# Nanobody substitutions against a DUF1840 protein

The target is a DUF1840 domain-containing protein from Betaproteobacteria: MLVKFTSSTSGQIMMFAPVARQLLEIVGKDCNARGVITTEQLPDAIHRLREASADAKNPDHAEAVSPDENEDAKESVHVGLGQRAYPLIELLEWTRKEDGYVLWEASGDF

The starting binder is a nanobody: QVQLVETGGGLVQPGGSLRLSCTASGFAVSNYDMTWYRQAPGKQRELVAVIRAEGNLKNYTDSVRGRFTISRDNTKNMVYLQMNSLKPEDTAVYYCNVPKNKSWGQGTQVTVSS

A model of the two together, with the target as the first chain:
Amino acid sequence: MLVKFTSSTSGQIMMFAPVARQLLEIVGKDCNARGVITTEQLPDAIHRLREASADAKNPDHAEAVSPDENEDAKESVHVGLGQRAYPLIELLEWTRKEDGYVLWEASGDF
Amino acid sequence: QVQLVETGGGLVQPGGSLRLSCTASGFAVSNYDMTWYRQAPGKQRELVAVIRAEGNLKNYTDSVRGRFTISRDNTKNMVYLQMNSLKPEDTAVYYCNVPKNKSWGQGTQVTVSS
Repeated sequence: MLVKFTSSTSGQIMMFAPVARQLLEIVGKDCNARGVITTEQLPDAIHRLREASADAKNPDHAEAVSPDENEDAKESVHVGLGQRAYPLIELLEWTRKEDGYVLWEASGDF
Repeated sequence: QVQLVETGGGLVQPGGSLRLSCTASGFAVSNYDMTWYRQAPGKQRELVAVIRAEGNLKNYTDSVRGRFTISRDNTKNMVYLQMNSLKPEDTAVYYCNVPKNKSWGQGTQVTVSS
């Protein structure tokens, strides 16, 4: 199932429902088939997503990285929350600059 | 020139219903996403509902989902907001708009009070 995020002032992005659910839960939204992140909510949404991405940006990798395990660390970074959140964060930031809102739409609740 | 005129507000008891109307001129409502916003005293204007140009899909803020319905009539160039199960926290001036338009109408006052 794909979820489409559409900015009122910018572009749109699509992602699979499991990724969208993870990001929307961080923002504090229920994953109904359709919803909105309003202009007033954009600053907090961006902050929450950036904070969650920073926490997941491999603090365990930095502490657990011994000289001998760089390959596993690189693979973990490629699937990290920051990579999944980045397209949505960017959409929200551009939308915030124009005082817009962001809708999401899917074929069903997810 | 784009103009949006809101009507249909009034005083209503909690649990009551109202239907707001928005008359648009200077553009066809069928070609744009159309929005309703509201502003309570001392608060910022907030989005309430959107009806998409594409597919007539409808989106609502969490606080009104299941109670409010946005619709439009392209032949009359009008947009509506049906408000059911009204609560005191719905008290505000209601505005319709189109994205990127910075020129707001006067709005229509909705007051929900026992």

The target site comprises strand residues T6, R34, G35, V36, T38, L103 and E105, loop residues S8, T9, K29, N32 and Y101, and helix residue E40. Numbering is sequential along each chain, without an antibody scheme.

All structures and changes in binding are computed, not measured. Each variant is compared with the parent sequence, the best design up to that point.

## 1. A28T and K58A

Binder A28 in CDR1 has no steady target contact, while K58 in CDR2 hydrogen-bonds to target R34 through backbone. Do A28T and K58A together favour binding or disfavour it?

The prediction favours them, and both carry forward. T28 stays clear of the target and A58 keeps the bond, so the contacts explain no gain and neither substitution can take the credit.

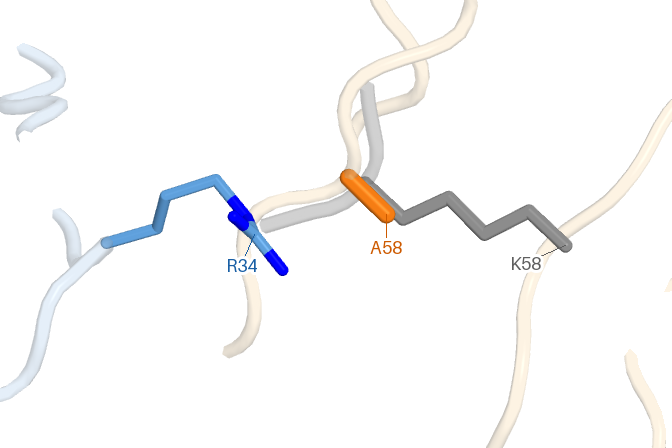
K58A beside target R34, with the old side chain gray, the new one orange and the target blue. Only one of the repeated predictions is pictured each time, with dashes for its possible hydrogen bonds; the text follows the consensus of the predictions, so the two can differ.

## 2. N59T

Binder N59 in CDR2 lies against target R34 and L103 and hydrogen-bonds to the backbone of G35 and W104. How does the N59T variant compare with the parent sequence?

It is predicted to bind more tightly and becomes the parent sequence. T59 gives up those bonds but nestles against target R34, G35, V36 and L103. Its methyl group probably suits this partly hydrophobic patch.

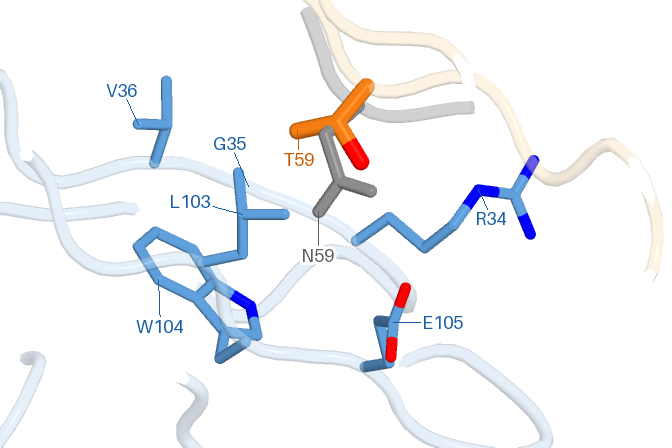
N59T with target R34, G35, V36, L103, W104 and E105.

## 3. G55L

Binder G55 in CDR2 makes no lasting target contact. Does G55L strengthen binding?

No, predicted binding stays about the same, so the parent sequence stands. The leucine also finds no partner on the target.

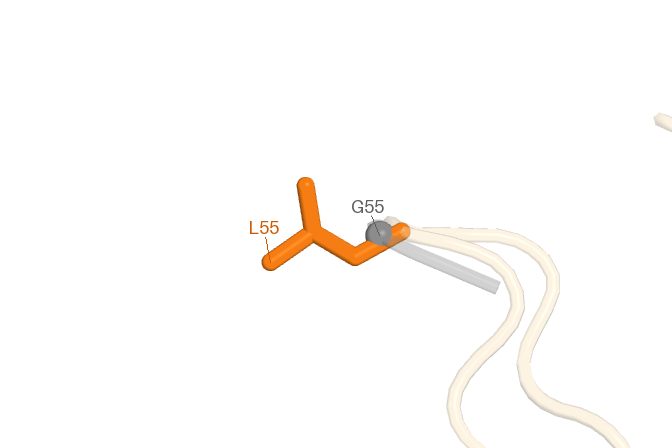
G55L, with no target residue close enough to draw.

## 4. R52V

Binder R52 in CDR2 rests on target L103 and forms a salt bridge with E105. What's the verdict on R52V?

Unfavourable, with far weaker predicted binding, and it is dropped. The variant cannot be placed reliably on the target. Valine presumably lacks the reach and charge to pair with E105.

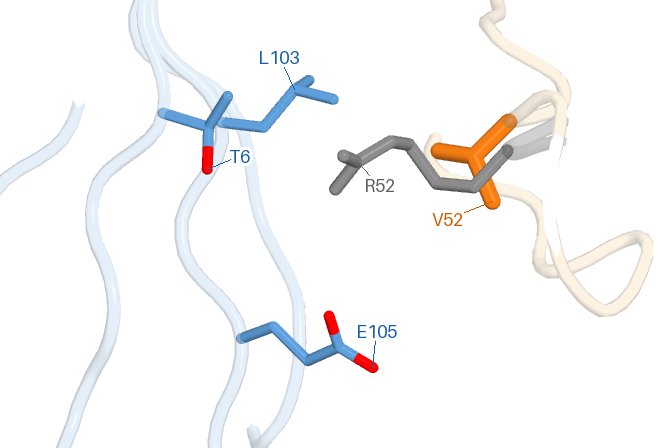
R52V with target T6, L103 and E105.

## 5. L57I

Binder L57 in CDR2 only grazes target R34 and E105. Does L57I favour binding or disfavour it?

It disfavours binding in the model and is not kept. I57 leans on target R34, so added contact need not help. Branching next to the backbone may fit this loop poorly.

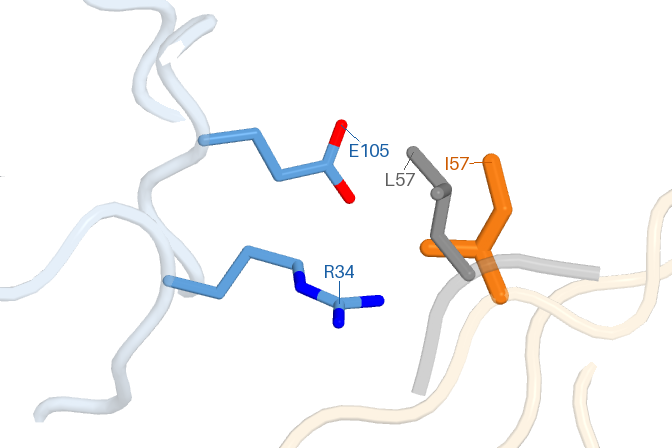
L57I with target R34 and E105.

## 6. A58P

Binder A58 has a backbone hydrogen bond to target R34. How does the A58P variant compare with the parent sequence?

It is predicted to bind about equally, and alanine stays. The bond survives, presumably through the carbonyl, since proline has no backbone NH.

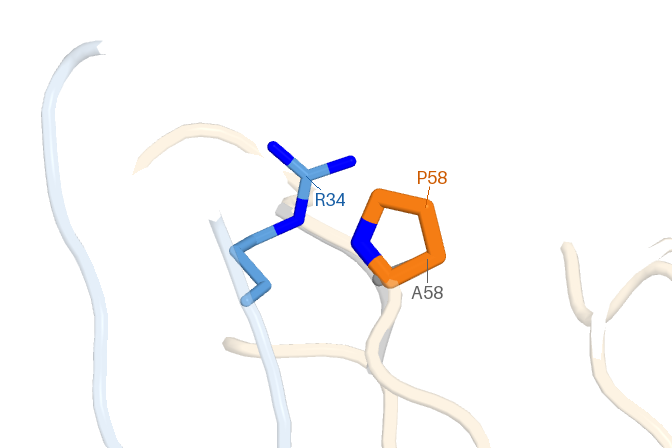
A58P with target R34.

## 7. R52H, A58T and T59L

Binder R52 meets target L103 and E105, A58 bonds to R34, and T59 covers R34 to V36 and L103. Do R52H, A58T and T59L strengthen binding?

No, predicted binding gets much weaker, with no dependable binding position, and all are discarded. Losing arginine may suffice, given R52V, but the effects cannot be separated.

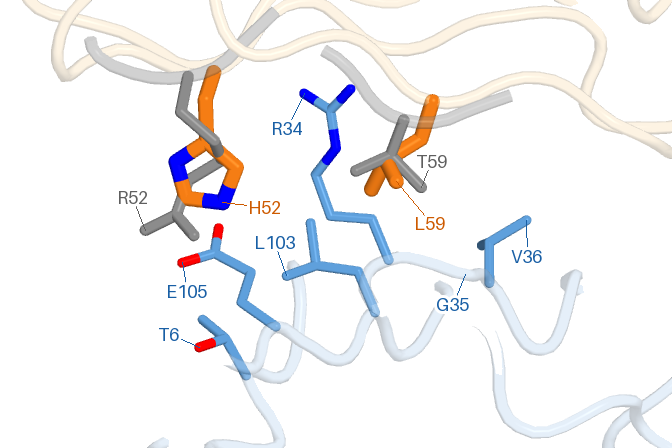
T59L and R52H with target T6, R34, G35, V36, L103 and E105.

## 8. L57D

Binder L57 sits lightly beside target R34 and E105. What's the verdict on L57D?

Neutral: predicted binding hardly changes, and leucine stays. D57 touches target R34 and forms a salt bridge with it, but approaches negatively charged E105, while binder A58 loses its backbone bond. These effects may cancel.

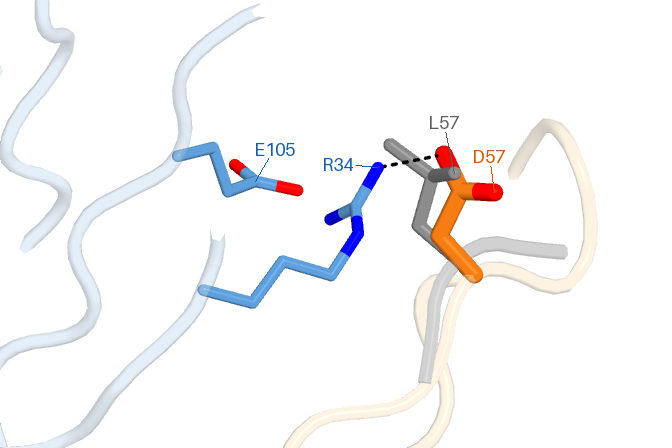
L57D with target R34 and E105.

## 9. V50L, R52W and P99V

Binder V50 in CDR2 contacts target Y101 and L103, R52 meets L103 and E105, and P99 in CDR3 brushes S8 and Y101. Do V50L, R52W and P99V favour binding or disfavour it?

They strongly disfavour predicted binding and are dropped. No trustworthy complex emerges. Tryptophan cannot supply the salt bridge, a likely cause, though the other substitutions may contribute.

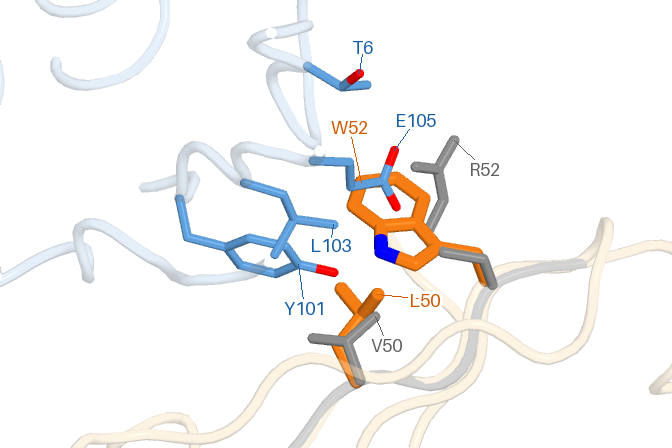
R52W and V50L, laid onto the earlier design's pose, with target T6, Y101, L103 and E105.

## 10. R52F, L57I and T59D

Binder R52 pairs with target E105, L57 skims R34 and E105, and T59 lies across R34 to V36 and L103. How does the variant with R52F, L57I and T59D compare?

It is predicted to bind far more weakly, its placement is uncertain, and it is set aside. Arginine loss and L57I have each hurt alone, so the cost of burying aspartate here, if any, is unknown.

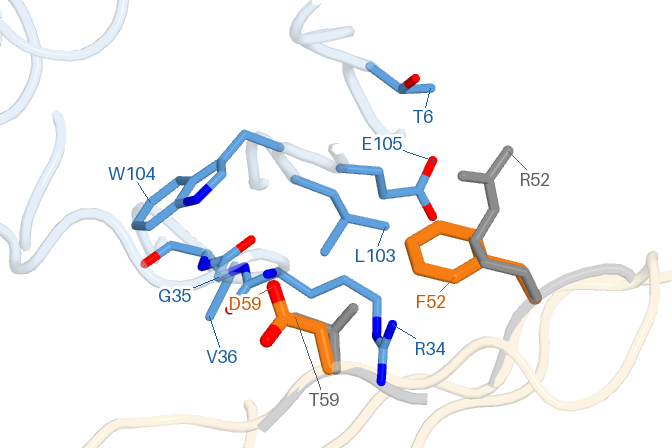
T59D and R52F, laid onto the earlier design's pose, with target T6, R34, G35, V36, L103, W104 and E105.

## 11. A58P, T59N and K100G

Binder A58 bonds to target R34, T59 covers R34 to V36 and L103, and K100 in CDR3 just reaches S8 and T9. Do A58P, T59N and K100G strengthen binding?

No, computed binding falls sharply, and none is kept. P58 retains the bond and touches target R34. N59 bonds to the G35 backbone but leaves V36, and G100 loses contact. Undoing the earlier threonine gain probably costs something, and removing lysine may add to it.

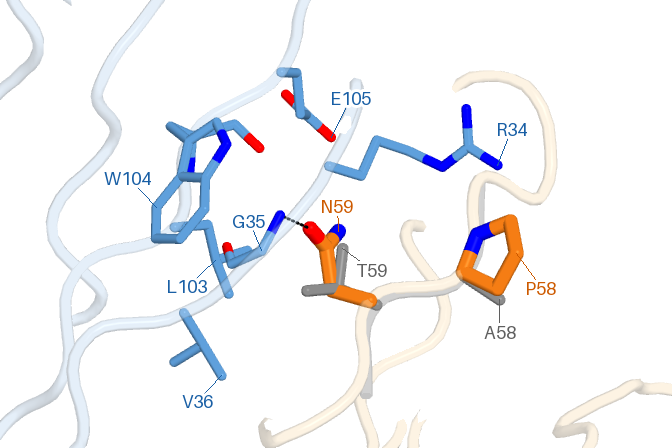
T59N and A58P with target R34, G35, V36, L103, W104 and E105.

## 12. L57V

Binder L57 makes only glancing contact with target R34 and E105. What's the verdict on L57V?

Unfavourable, with weaker predicted binding, so leucine remains. V57 presses on target R34 as isoleucine did. Both branch at the beta carbon, unlike leucine and the tolerated aspartate, suggesting that shape matters here.

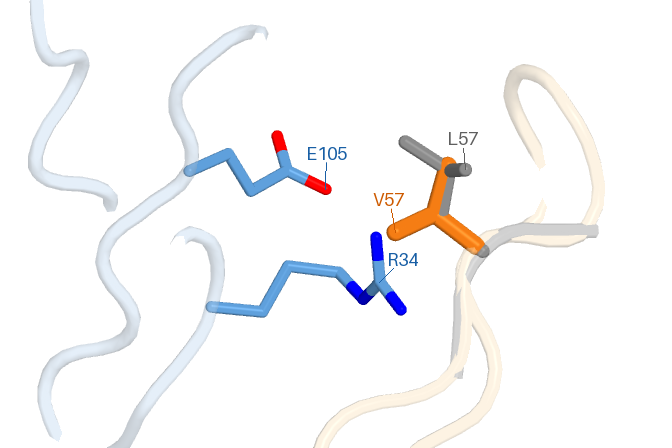
L57V with target R34 and E105.

## 13. R52N and P99Y

Binder R52 engages target L103 and E105, while P99 is in faint contact with S8 and Y101. Do R52N and P99Y favour binding or disfavour it?

The prediction strongly disfavours the pair, which is dropped. Y99 settles against target S8, but N52 holds no steady contact. The missing salt bridge is the likelier cause, although P99Y is not tested alone.

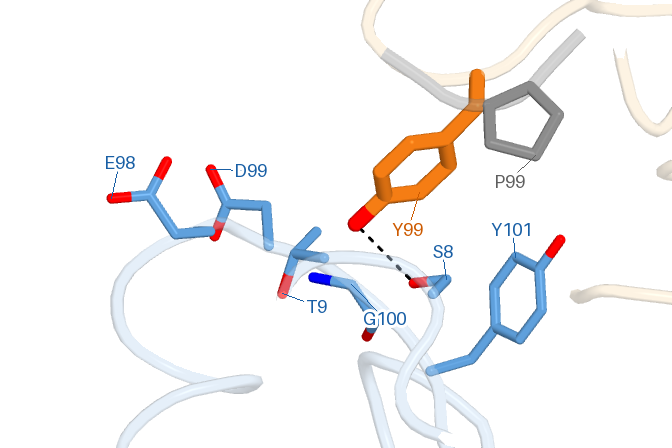
P99Y with target S8, T9, E98, D99, G100 and Y101.

## 14. L57Y and T59S

Binder L57 grazes target R34 and E105, and T59 spans R34 to V36 and L103. How does the variant with L57Y and T59S compare?

It is predicted to bind much more weakly and is not kept. Y57 lies against target R34, S59 touches only G35, and binder A58 and R65 lose their hydrogen bonds to R34. The missing methyl, the bulky ring or both may unsettle this patch.

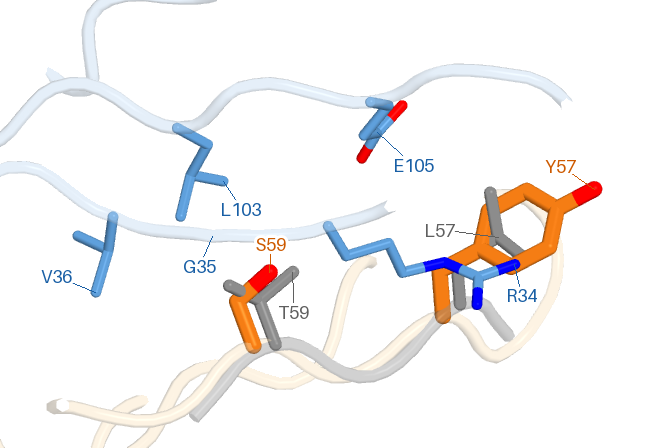
T59S and L57Y with target R34, G35, V36, L103 and E105.

## 15. G55L, N56G and A58P

In CDR2, binder G55 and N56 have no steady target contact, and A58 bonds to target R34 through backbone. Do G55L, N56G and A58P strengthen binding?

Yes, predicted binding strengthens, and all three carry forward. Contacts at these positions are unchanged and do not explain it. G55L and A58P were each neutral alone, so N56G or the combination may favour a suitable loop shape.

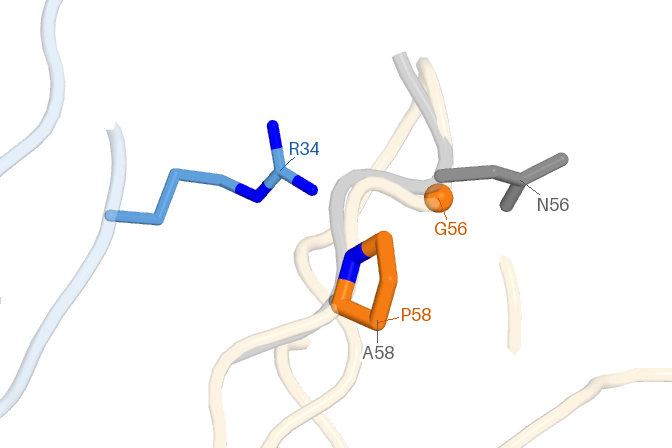
A58P and N56G with target R34.

## 16. R52G

In the new parent sequence, binder R52 lies along target L103 and E105, keeping its salt bridge. What's the verdict on R52G?

Unfavourable, with far weaker predicted binding, so arginine stays. G52 makes no steady contact, and binder T35 also parts from target Y101. This suggests that arginine helps seat the wider interface.

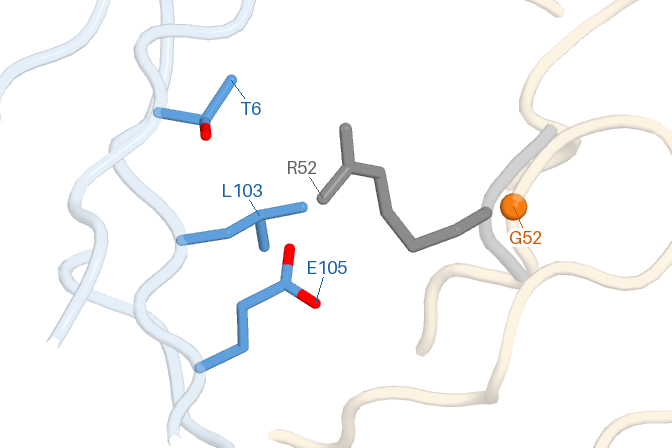
R52G with target T6, L103 and E105.

## The resulting design

The best design is variant 15: QVQLVETGGGLVQPGGSLRLSCTASGFTVSNYDMTWYRQAPGKQRELVAVIRAELGLPTYTDSVRGRFTISRDNTKNMVYLQMNSLKPEDTAVYYCNVPKNKSWGQGTQVTVSS

It carries A28T, G55L, N56G, K58P and N59T relative to the start. It is predicted to bind far better, with a confidently modelled interface.

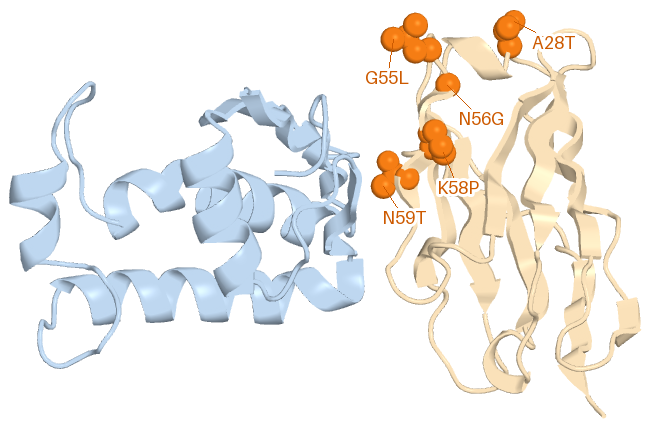
The final complex, with the target pale blue, the binder pale orange and side chains that differ from the start as orange spheres.

## What this target wants

The predictions favour a long, positive side chain at binder position 52, crossing target L103 to reach E105. Every variant lacking this arginine fares far worse. At binder position 59 they favour threonine, compact and partly hydrophobic, against target G35, V36 and L103. Binder position 58 contributes through its backbone and accepts alanine or proline.

In the final model, binder T35, L47 and V50 surround target Y101, with L47 also meeting V36 and T38, and V50 meeting L103. Binder T61 touches target V36, D62 pairs with K29, R65 bonds to the R34 backbone, and K100 rests on T9. None of these binder positions is varied alone, so their preferences remain open.

The predictions argue against replacing binder R52, placing isoleucine or valine at position 57, or gaining contact with target R34 at the expense of its existing hydrogen bonds.